A lysine on an exposed hairpin turn is the signature residue of glycine cleavage system H protein, where it carries the lipoyl arm that shuttles intermediates between enzymes. That protein was the target for a 65-residue helical minibinder, mutated round by round, always starting from the best design so far. All structures and changes in binding described here were predicted, not measured.

The target sequence: MIPEDLKYTREHEWLRMEDDLAVVGITDYAQRELGDVVFVDLPAVGSTVQQGEIFGSIDSVKTASDLYSPISGEVVEINSALADDPALVNTDPYGKGWMIKVRPRDESELDNLLTPQEYREYVREE

The starting binder: SLTRAQQLARLRKYRAMYLAWVKEAYGGDTANYPKIDPAAFDGEANRRKYRILLTIHEAIEELEQ

The two are predicted to dock like this:
């Protein structure tokens, strides 16, 4: 499943603009590849993230992976529910499984991200 | 990708973390934690943590074979 209202990274993160904030998570494809998620390590509220750089990490029973930010800016919110229920990443990756909200420093960085069609093509080739 | 030893070390870390959580929530003896009745936990959030602990337990057992 690849929602049509999102932008994507080649590392399988998604971004949804909600007003002036970018909401970030991982795709359905990514959570299927990871398997059962047991821990999500997220940055502190107030910290800064950079497009294409690691903002956190995610661990499953099968593997561990870094999480790459789709956009530069300030982290204004993290999904604290993931500390108690990391399986939300598996069951609702585009909804309750969201990870961070970023106030973008430069919205033109959205132009560097994959459209839904570009991401669909990318995942199909994998 | 992770080696078998790296995977075991990672899973054992999370097992310890979840077992500490379960010990706080259960209040009883956790020496035989795979055999605790899930109904003994108060609330769905605590039962969810126990189920994650069991998933980690089984993954470790498979790697140790």
């Amino acid at each position: 499943m690849i929602p049509e209202d999102l932008k994507y990274t080649r590392e399988h993160e998604w971004l949804r603009m909600e007003d002036d904030l970018a909401v970030v998570g991982i795709t359905d494809y990514a959570q299927r590849e990871l398997g059962d998620v047991v821990f999500v390590d997220l940055p502190a509220v107030g910290s800064t993230v950079q497009q294409g750089e690691i903002f956190g990490s995610i661990d499953s029973v099968k593997t561990a992976s870094d999480l790459y930010s789709p956009i530069s800016g300030e982290v204004v919110e993290i999904n604290s529910a993931l500390a108690d229920d990391p399986a939300l990443v598996n069951t609702d990756p585009y909804g309750k499984g969201w990870m961070i909200k970023v106030r973008p420093r430069d919205e033109s960085e959205l132009d560097n991200l994959l459209t839904p069609q570009e991401y669909r093509e990318y995942v199909r080739e994998e | 990708s992770l080696t078998r030893a790296q995977q075991l070390a990672r899973l054992r870390k999370y097992r310890a973390m979840y077992l500490a959580w379960v010990k706080e929530a259960y209040g009883g003896d956790t020496a035989n934690y795979p055999k605790i009745d899930p109904a003994a936990f108060d609330g769905e959030a605590n039962r969810r943590k126990y189920r994650i602990l069991l998933t980690i337990h089984e993954a470790i057992e498979e790697l140790e074979q």

Round 1 tried Arg10→Lys + Tyr18→Arg in the binder's first helix. The starting design could not be placed reliably on the target, so neither original residue had known partners. Relative to the start, the pair seemed to disfavor complex formation in the prediction. The variant had no clear placement either, leaving the loss unexplained, and both mutations were dropped.

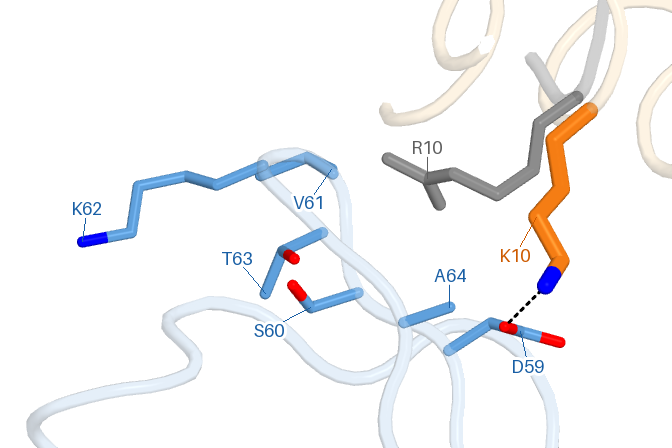
Arg10→Lys, with the old side chain in gray, the new one in orange and target residues Asp59 to Ala64 in blue. These views use one predicted model apiece and draw its polar contacts as dashes; a bond that most other predictions lack is treated as absent in the text.

Round 2 made Tyr14→Phe, removing the hydroxyl from a first-helix ring whose contacts were unknown. This conservative mutation left predicted binding about as it was. With the binder's position still uncertain, that said little about the hydroxyl's role. Tyrosine stayed.

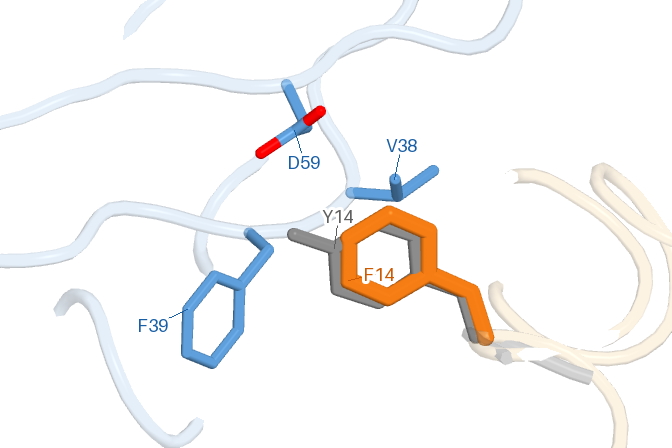
Tyr14→Phe, shown with target Val38, Phe39 and Asp59.

Round 3 took Arg10→Lys alone, keeping the positive charge at a position with no assigned partners. Next to the starting design, the variant was predicted to bind about equally well. It gained no dependable placement and was not kept, but it suggested that the loss in round 1 came from Tyr18→Arg or from the combination.

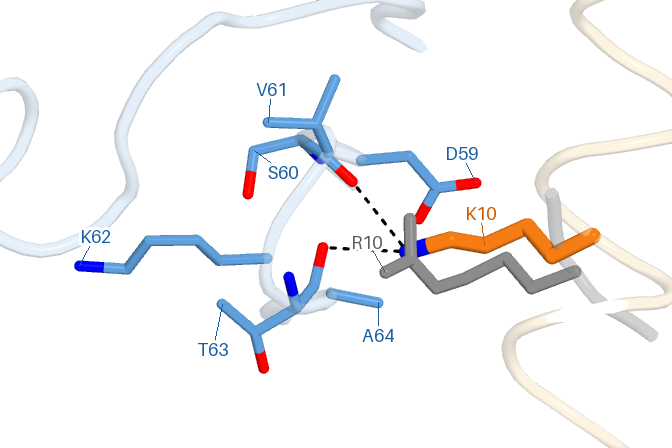
Arg10→Lys, shown with the target stretch from Asp59 to Ala64.

In round 4, Gln7→Tyr replaced a flexible first-helix amide, its contacts also unknown, with an aromatic ring. With tyrosine swapped in, the modelled binder ended up binding much like the start. No trustworthy interface emerged, and glutamine remained.

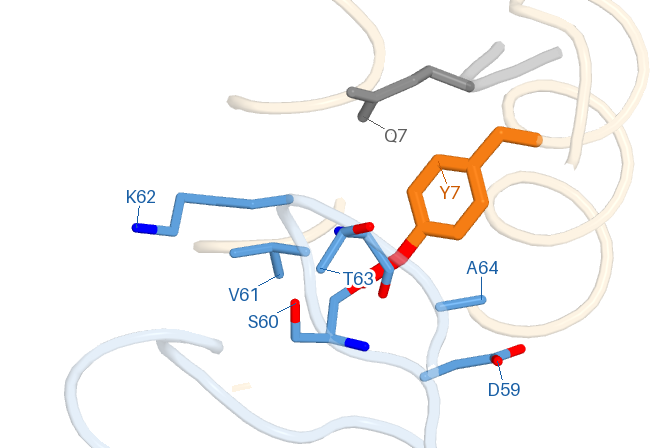
Gln7→Tyr, shown with target residues Asp59 to Ala64.

Round 5 tried Arg10→Phe, trading the still unplaced arginine for an uncharged ring. Predicted binding suffered, and the mutation was discarded. There were no reliable contacts to inspect, but since lysine had been tolerated, the position may have preferred a long, positively charged side chain.

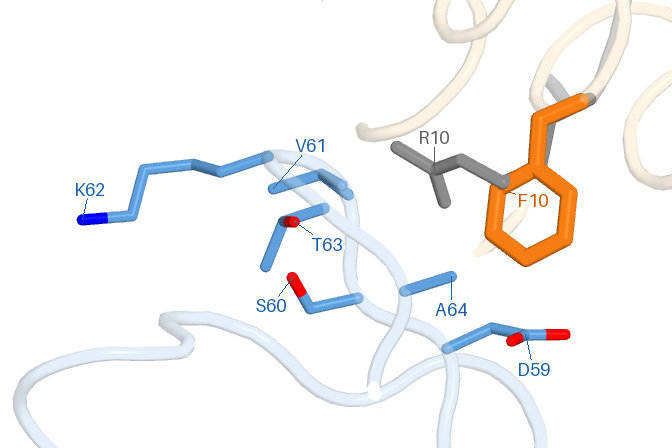
Arg10→Phe, shown with target residues Asp59 to Ala64.

Round 6 moved to the second helix with Thr55→Glu, where the threonine likewise had no known partners. Relative to the start, the mutation was predicted to favor complex formation by a large margin, and this became the best design so far. The binder now took up a well-defined position, with Glu55 against target Asp36 and Val61. Its longer side chain may have helped cover the valine, but putting one carboxylate near another is normally unfavorable, so the contacts did not explain so large a gain.

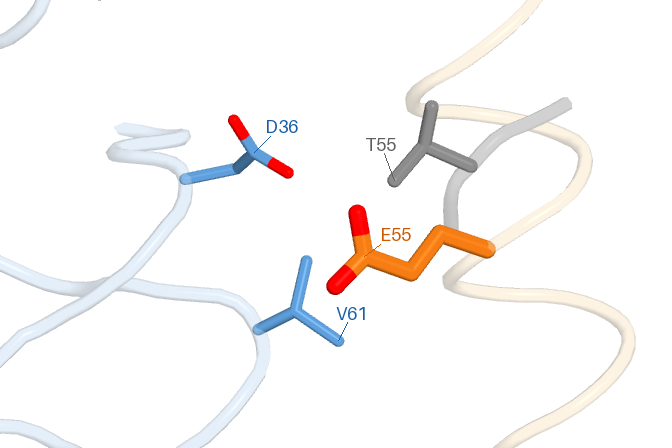
Thr55→Glu, shown with target Asp36 and Val61.

Round 7 made Ala9→Arg at a first-helix position that had no lasting contact with the target. The added charge left computed binding essentially unchanged. Arginine found no steady partner either, probably because the position lay outside the interface, and alanine was retained.

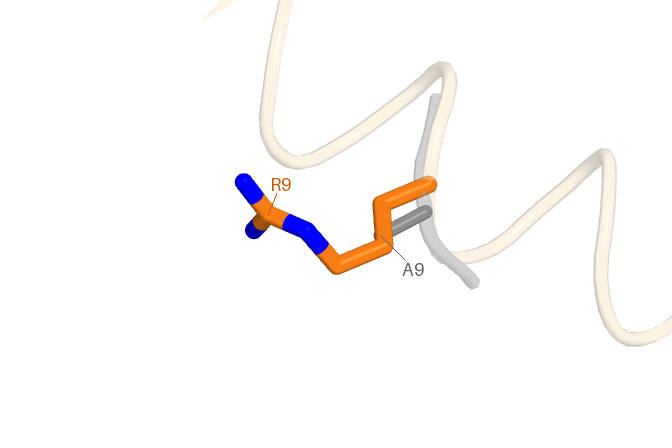
Ala9→Arg, with no target residue near enough to draw.

Round 8 combined Pro34→Glu + His57→Lys, the first in a binder loop and the second in the second helix. Neither original residue touched the target consistently. Next to the best design so far, the variant was predicted to bind better, and both mutations were carried forward. The new side chains made no steady target contacts to account for this. An effect on the binder's own shape or surface charge was possible, and neither mutation could be credited alone.

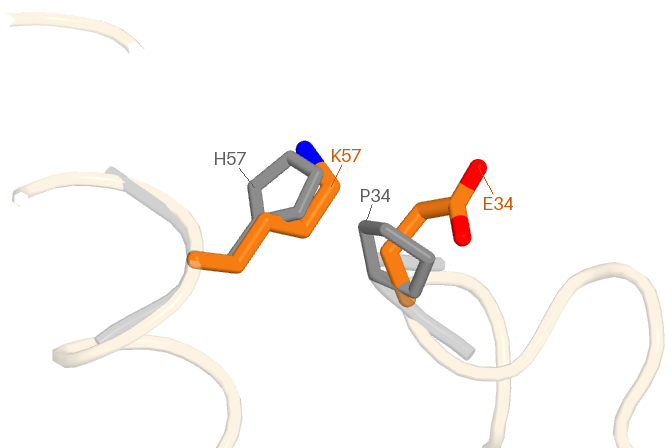
Pro34→Glu + His57→Lys, with no target residue near enough to draw.

Round 9 tried Leu2→Phe in the loop at the binder's N-terminus, where leucine only grazed target Ala64. With phenylalanine swapped in, the design ended up a stronger predicted binder, and the mutation was kept. The ring rested against target Thr63 and Ala64, while binder Gln7 gained a hydrogen bond to the backbone of target Val61. A broad, flat side chain probably covered this patch more fully and helped seat the start of the first helix.

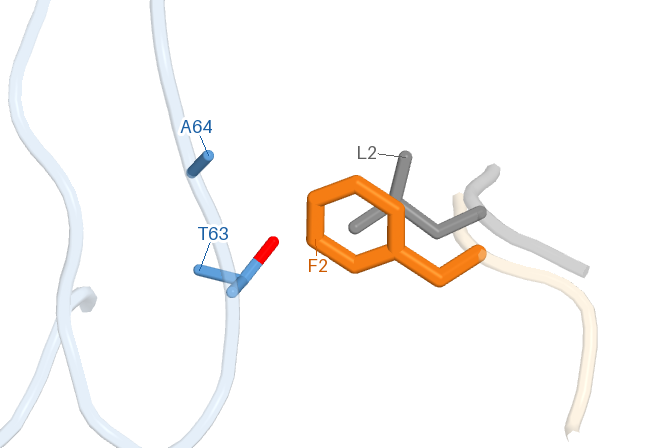
Leu2→Phe, shown with target Thr63 and Ala64.

Round 10 made Tyr14→Met. In the now defined complex, the tyrosine lay against target Val38, Phe39 and Asp59 and formed a hydrogen bond with that aspartate. Predicted binding suffered, so tyrosine stayed. Methionine still reached Val38 and Asp59 but lost Phe39 and the hydrogen bond.

Elsewhere, binder Arg10 lost its salt bridge to target Asp59, and binder Gln7 and Tyr18 lost hydrogen bonds to the target backbone at Val61 and Val38, respectively. New contacts from binder Ile52 to target Asp36 and from binder Ile56 to target Val61 apparently did not compensate. The rigid ring may have helped hold its neighbors in register.

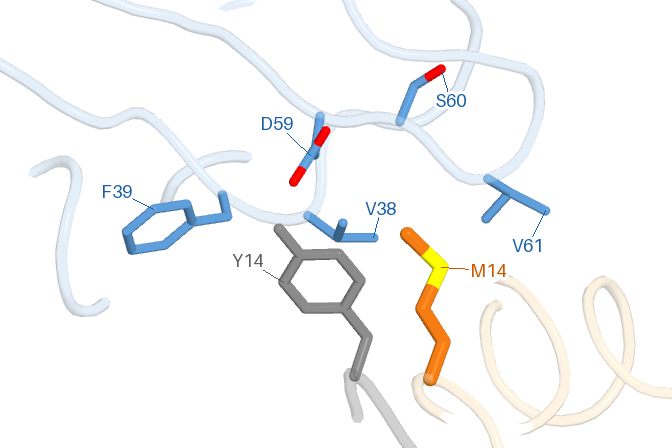
Tyr14→Met, shown with target Val38, Phe39 and Asp59 to Val61.

In round 11, Ile52→Tyr enlarged a second-helix residue that only brushed target Val37, Val38 and Ala87. Relative to the best design so far, it seemed to strongly disfavor the modelled complex, and it was dropped. Tyrosine pressed against target Asp36 and Ala87 and hydrogen-bonded to the aspartate. Binder Arg48 also met Ala87, but Gln7 lost its bond to the target's Val61 backbone. The ring may have been too bulky here, making local contacts at the expense of the wider fit.

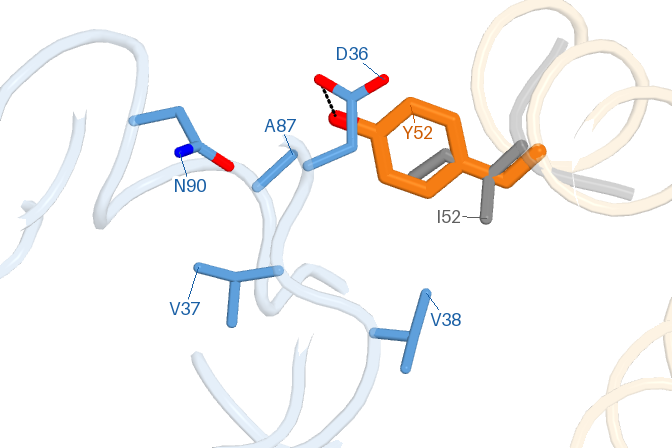
Ile52→Tyr, shown with target Asp36 to Val38, Ala87 and Asn90.

Round 12 tried Ala45→Arg in the second helix, where alanine made glancing contact with target Asp85. This longer, positively charged side chain weakened predicted binding and was not kept. Arginine leaned on Asp85 without forming a salt bridge. Binder Arg10 gained a hydrogen bond to the backbone of target Lys62, the signature lysine, while Gln7 lost its bond to target Val61. Making room for arginine may have shifted the binder without any charge pairing in return.

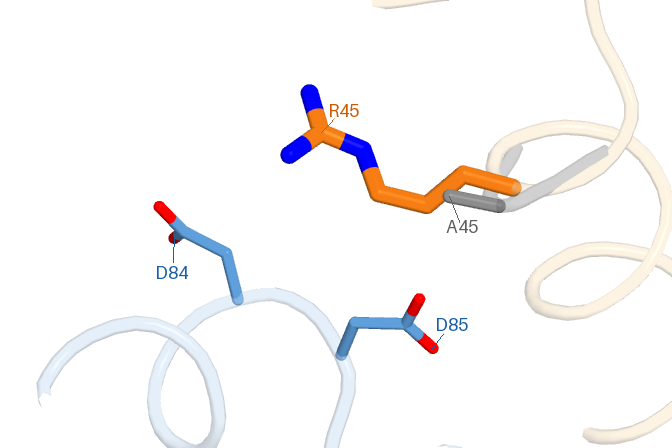
Ala45→Arg, shown with target Asp84 and Asp85.

Round 13 made Phe2→Arg, replacing the ring that covered target Thr63 and Ala64. Next to the best design so far, the variant was predicted to bind worse, and phenylalanine stayed. Arginine only skimmed Ala64, much as leucine had. Binder Arg48 gained contact with target Ala87, but Gln7 lost its bond to target Val61 and Glu55 no longer rested on target Asp36. Together, the residues tried here suggested that this patch suited a flat ring better than a branched or flexible chain.

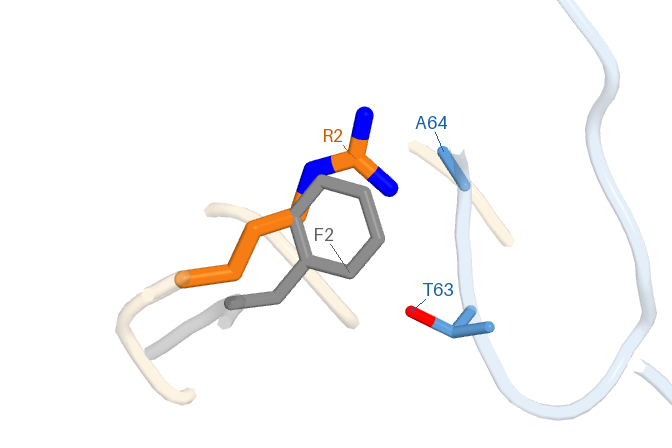
Phe2→Arg, shown with target Thr63 and Ala64.

In round 14, Tyr14→Arg put a positive charge where the ring had met target Val38, Phe39 and Asp59. With arginine swapped in, the design ended up a far weaker predicted binder and was discarded. It could no longer be placed reliably. Arginine could in principle pair with Asp59, but it was probably a poor substitute for an aromatic ring beside the hydrophobic Val38 and Phe39.

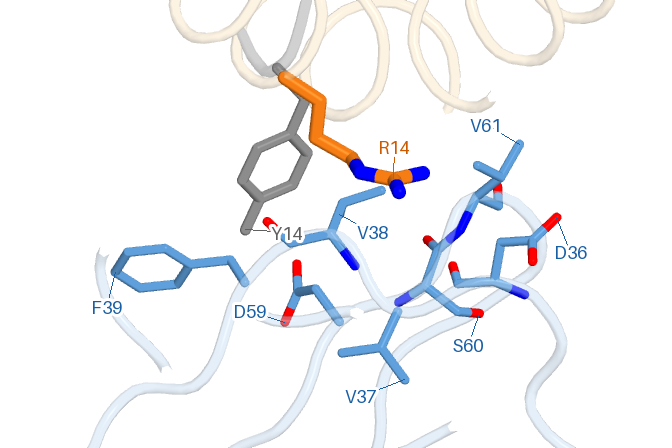
Tyr14→Arg, laid onto the earlier design's pose, with target Asp36 to Phe39 and Asp59 to Val61.

Round 15 tried Leu11→Phe at a first-helix position that sat against target Val61. Predicted binding suffered badly, and leucine was retained. Phenylalanine still touched Val61, and binder Arg48 reached target Ala87. However, binder Phe2 came off target Thr63, and Gln7 lost its hydrogen bonds to the target backbone at Val61 and Lys62. The larger ring probably acted as a wedge between the helix and the target's turn.

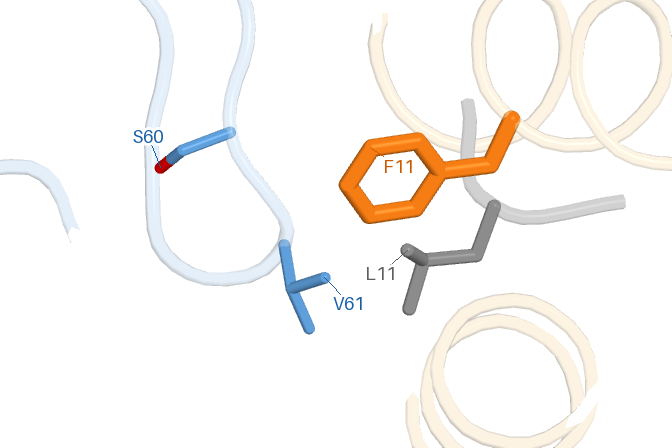
Leu11→Phe, shown with target Ser60 and Val61.

Round 16 made Arg10→Asn. The arginine formed a salt bridge with target Asp59, hydrogen-bonded to the backbone of Ser60 and Val61, and lay along Thr63. Relative to the best design so far, the mutation was predicted to disfavor complex formation sharply, and it was dropped. Asparagine held no lasting target contact. Binder Gln7 lost its bond to target Val61 and Glu55 its packing against target Asp36, although Arg48 picked up target Ala87. Asparagine likely lacked both the reach and the charge, consistent with the earlier lysine and phenylalanine results.

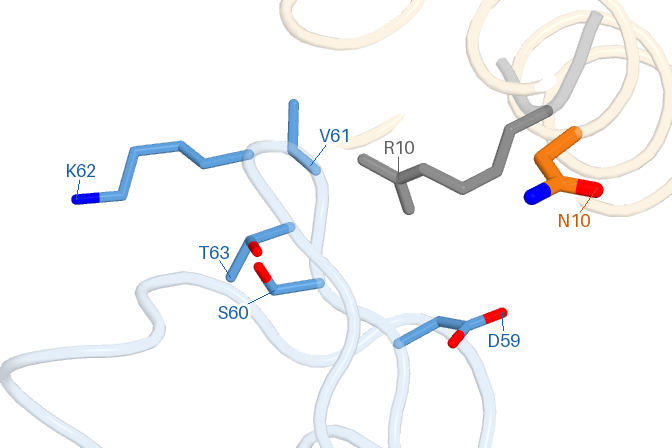
Arg10→Asn, shown with target residues Asp59 to Thr63.

Round 17 tried Glu55→Thr, restoring the starting residue where glutamate touched target Asp36 and Val61. This reversion left predicted binding about as it was, so glutamate stayed. Threonine kept the Val61 contact while giving up both the Asp36 contact and the like-charge pairing, and binder Arg48 met target Ala87. The large gain of round 6 thus seemed to depend on context: the mutations adopted since may have let the binder hold its position without glutamate.

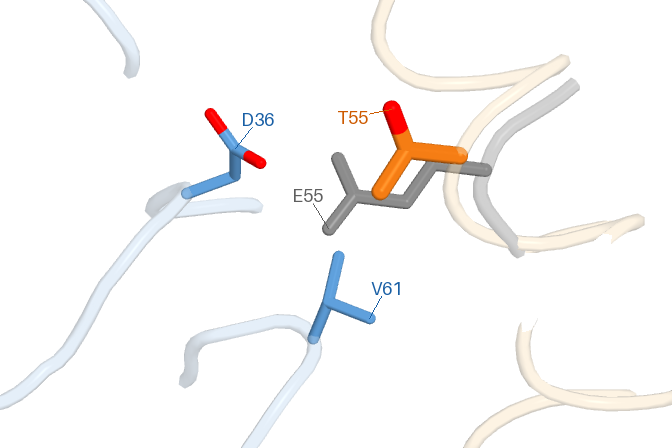
Glu55→Thr, shown with target Asp36 and Val61.

In round 18, Tyr14→Lys placed a flexible amine where the ring contacted target Val38, Phe39 and Asp59. Next to the best design so far, the variant was predicted to bind far worse and was not kept. As with arginine, no dependable placement remained. The likely reading was that this position favored an aromatic ring and tolerated a positive charge even less than it did methionine.

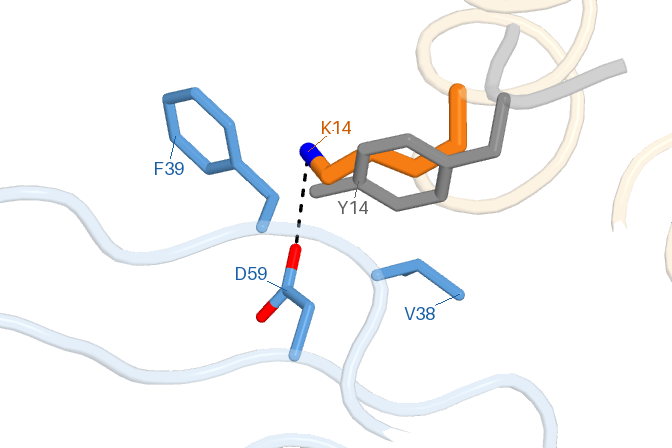
Tyr14→Lys, shown with target Val38, Phe39 and Asp59.

The best design overall carried Leu2→Phe + Pro34→Glu + Thr55→Glu + His57→Lys. It was predicted to bind far better than the start, with a confidently modelled interface.

Its sequence: SFTRAQQLARLRKYRAMYLAWVKEAYGGDTANYEKIDPAAFDGEANRRKYRILLEIKEAIEELEQ

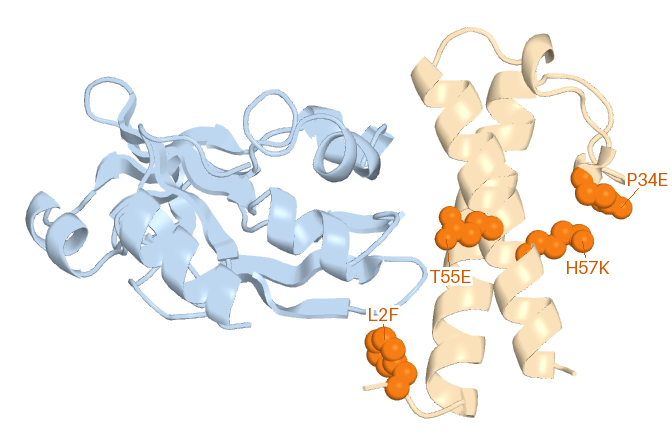
The whole final complex, with the target in pale blue, the binder in pale orange and the side chains that differ from the start as orange spheres.

The predictions favored a binder whose first helix gripped the target from Asp59 to Ala64. That meant a flat ring at binder position 2 over Thr63 and Ala64, a glutamine at 7 bonding to the turn's backbone, and a leucine-sized residue at 11 against Val61. Position 10 favored a long, positive side chain reaching target Asp59, and position 14 an aromatic one, with tyrosine spanning target Val38, Phe39 and Asp59.

Other modelled contacts were never tested singly: binder Met17 with target Phe39, Tyr18 with target Val38, Trp21 with target Pro86, Arg48 in a salt bridge with target Asp85, and Lys49 with the backbone of target Asp84. Binder position 55, beside target Val61, accepted glutamate or threonine once the other mutations were in place.

The changes to avoid, by these predictions, were bulky rings at binder positions 11 and 52, arginine at 2 or 45, an uncharged residue at 10, and giving up the ring at 14, above all for a positive charge.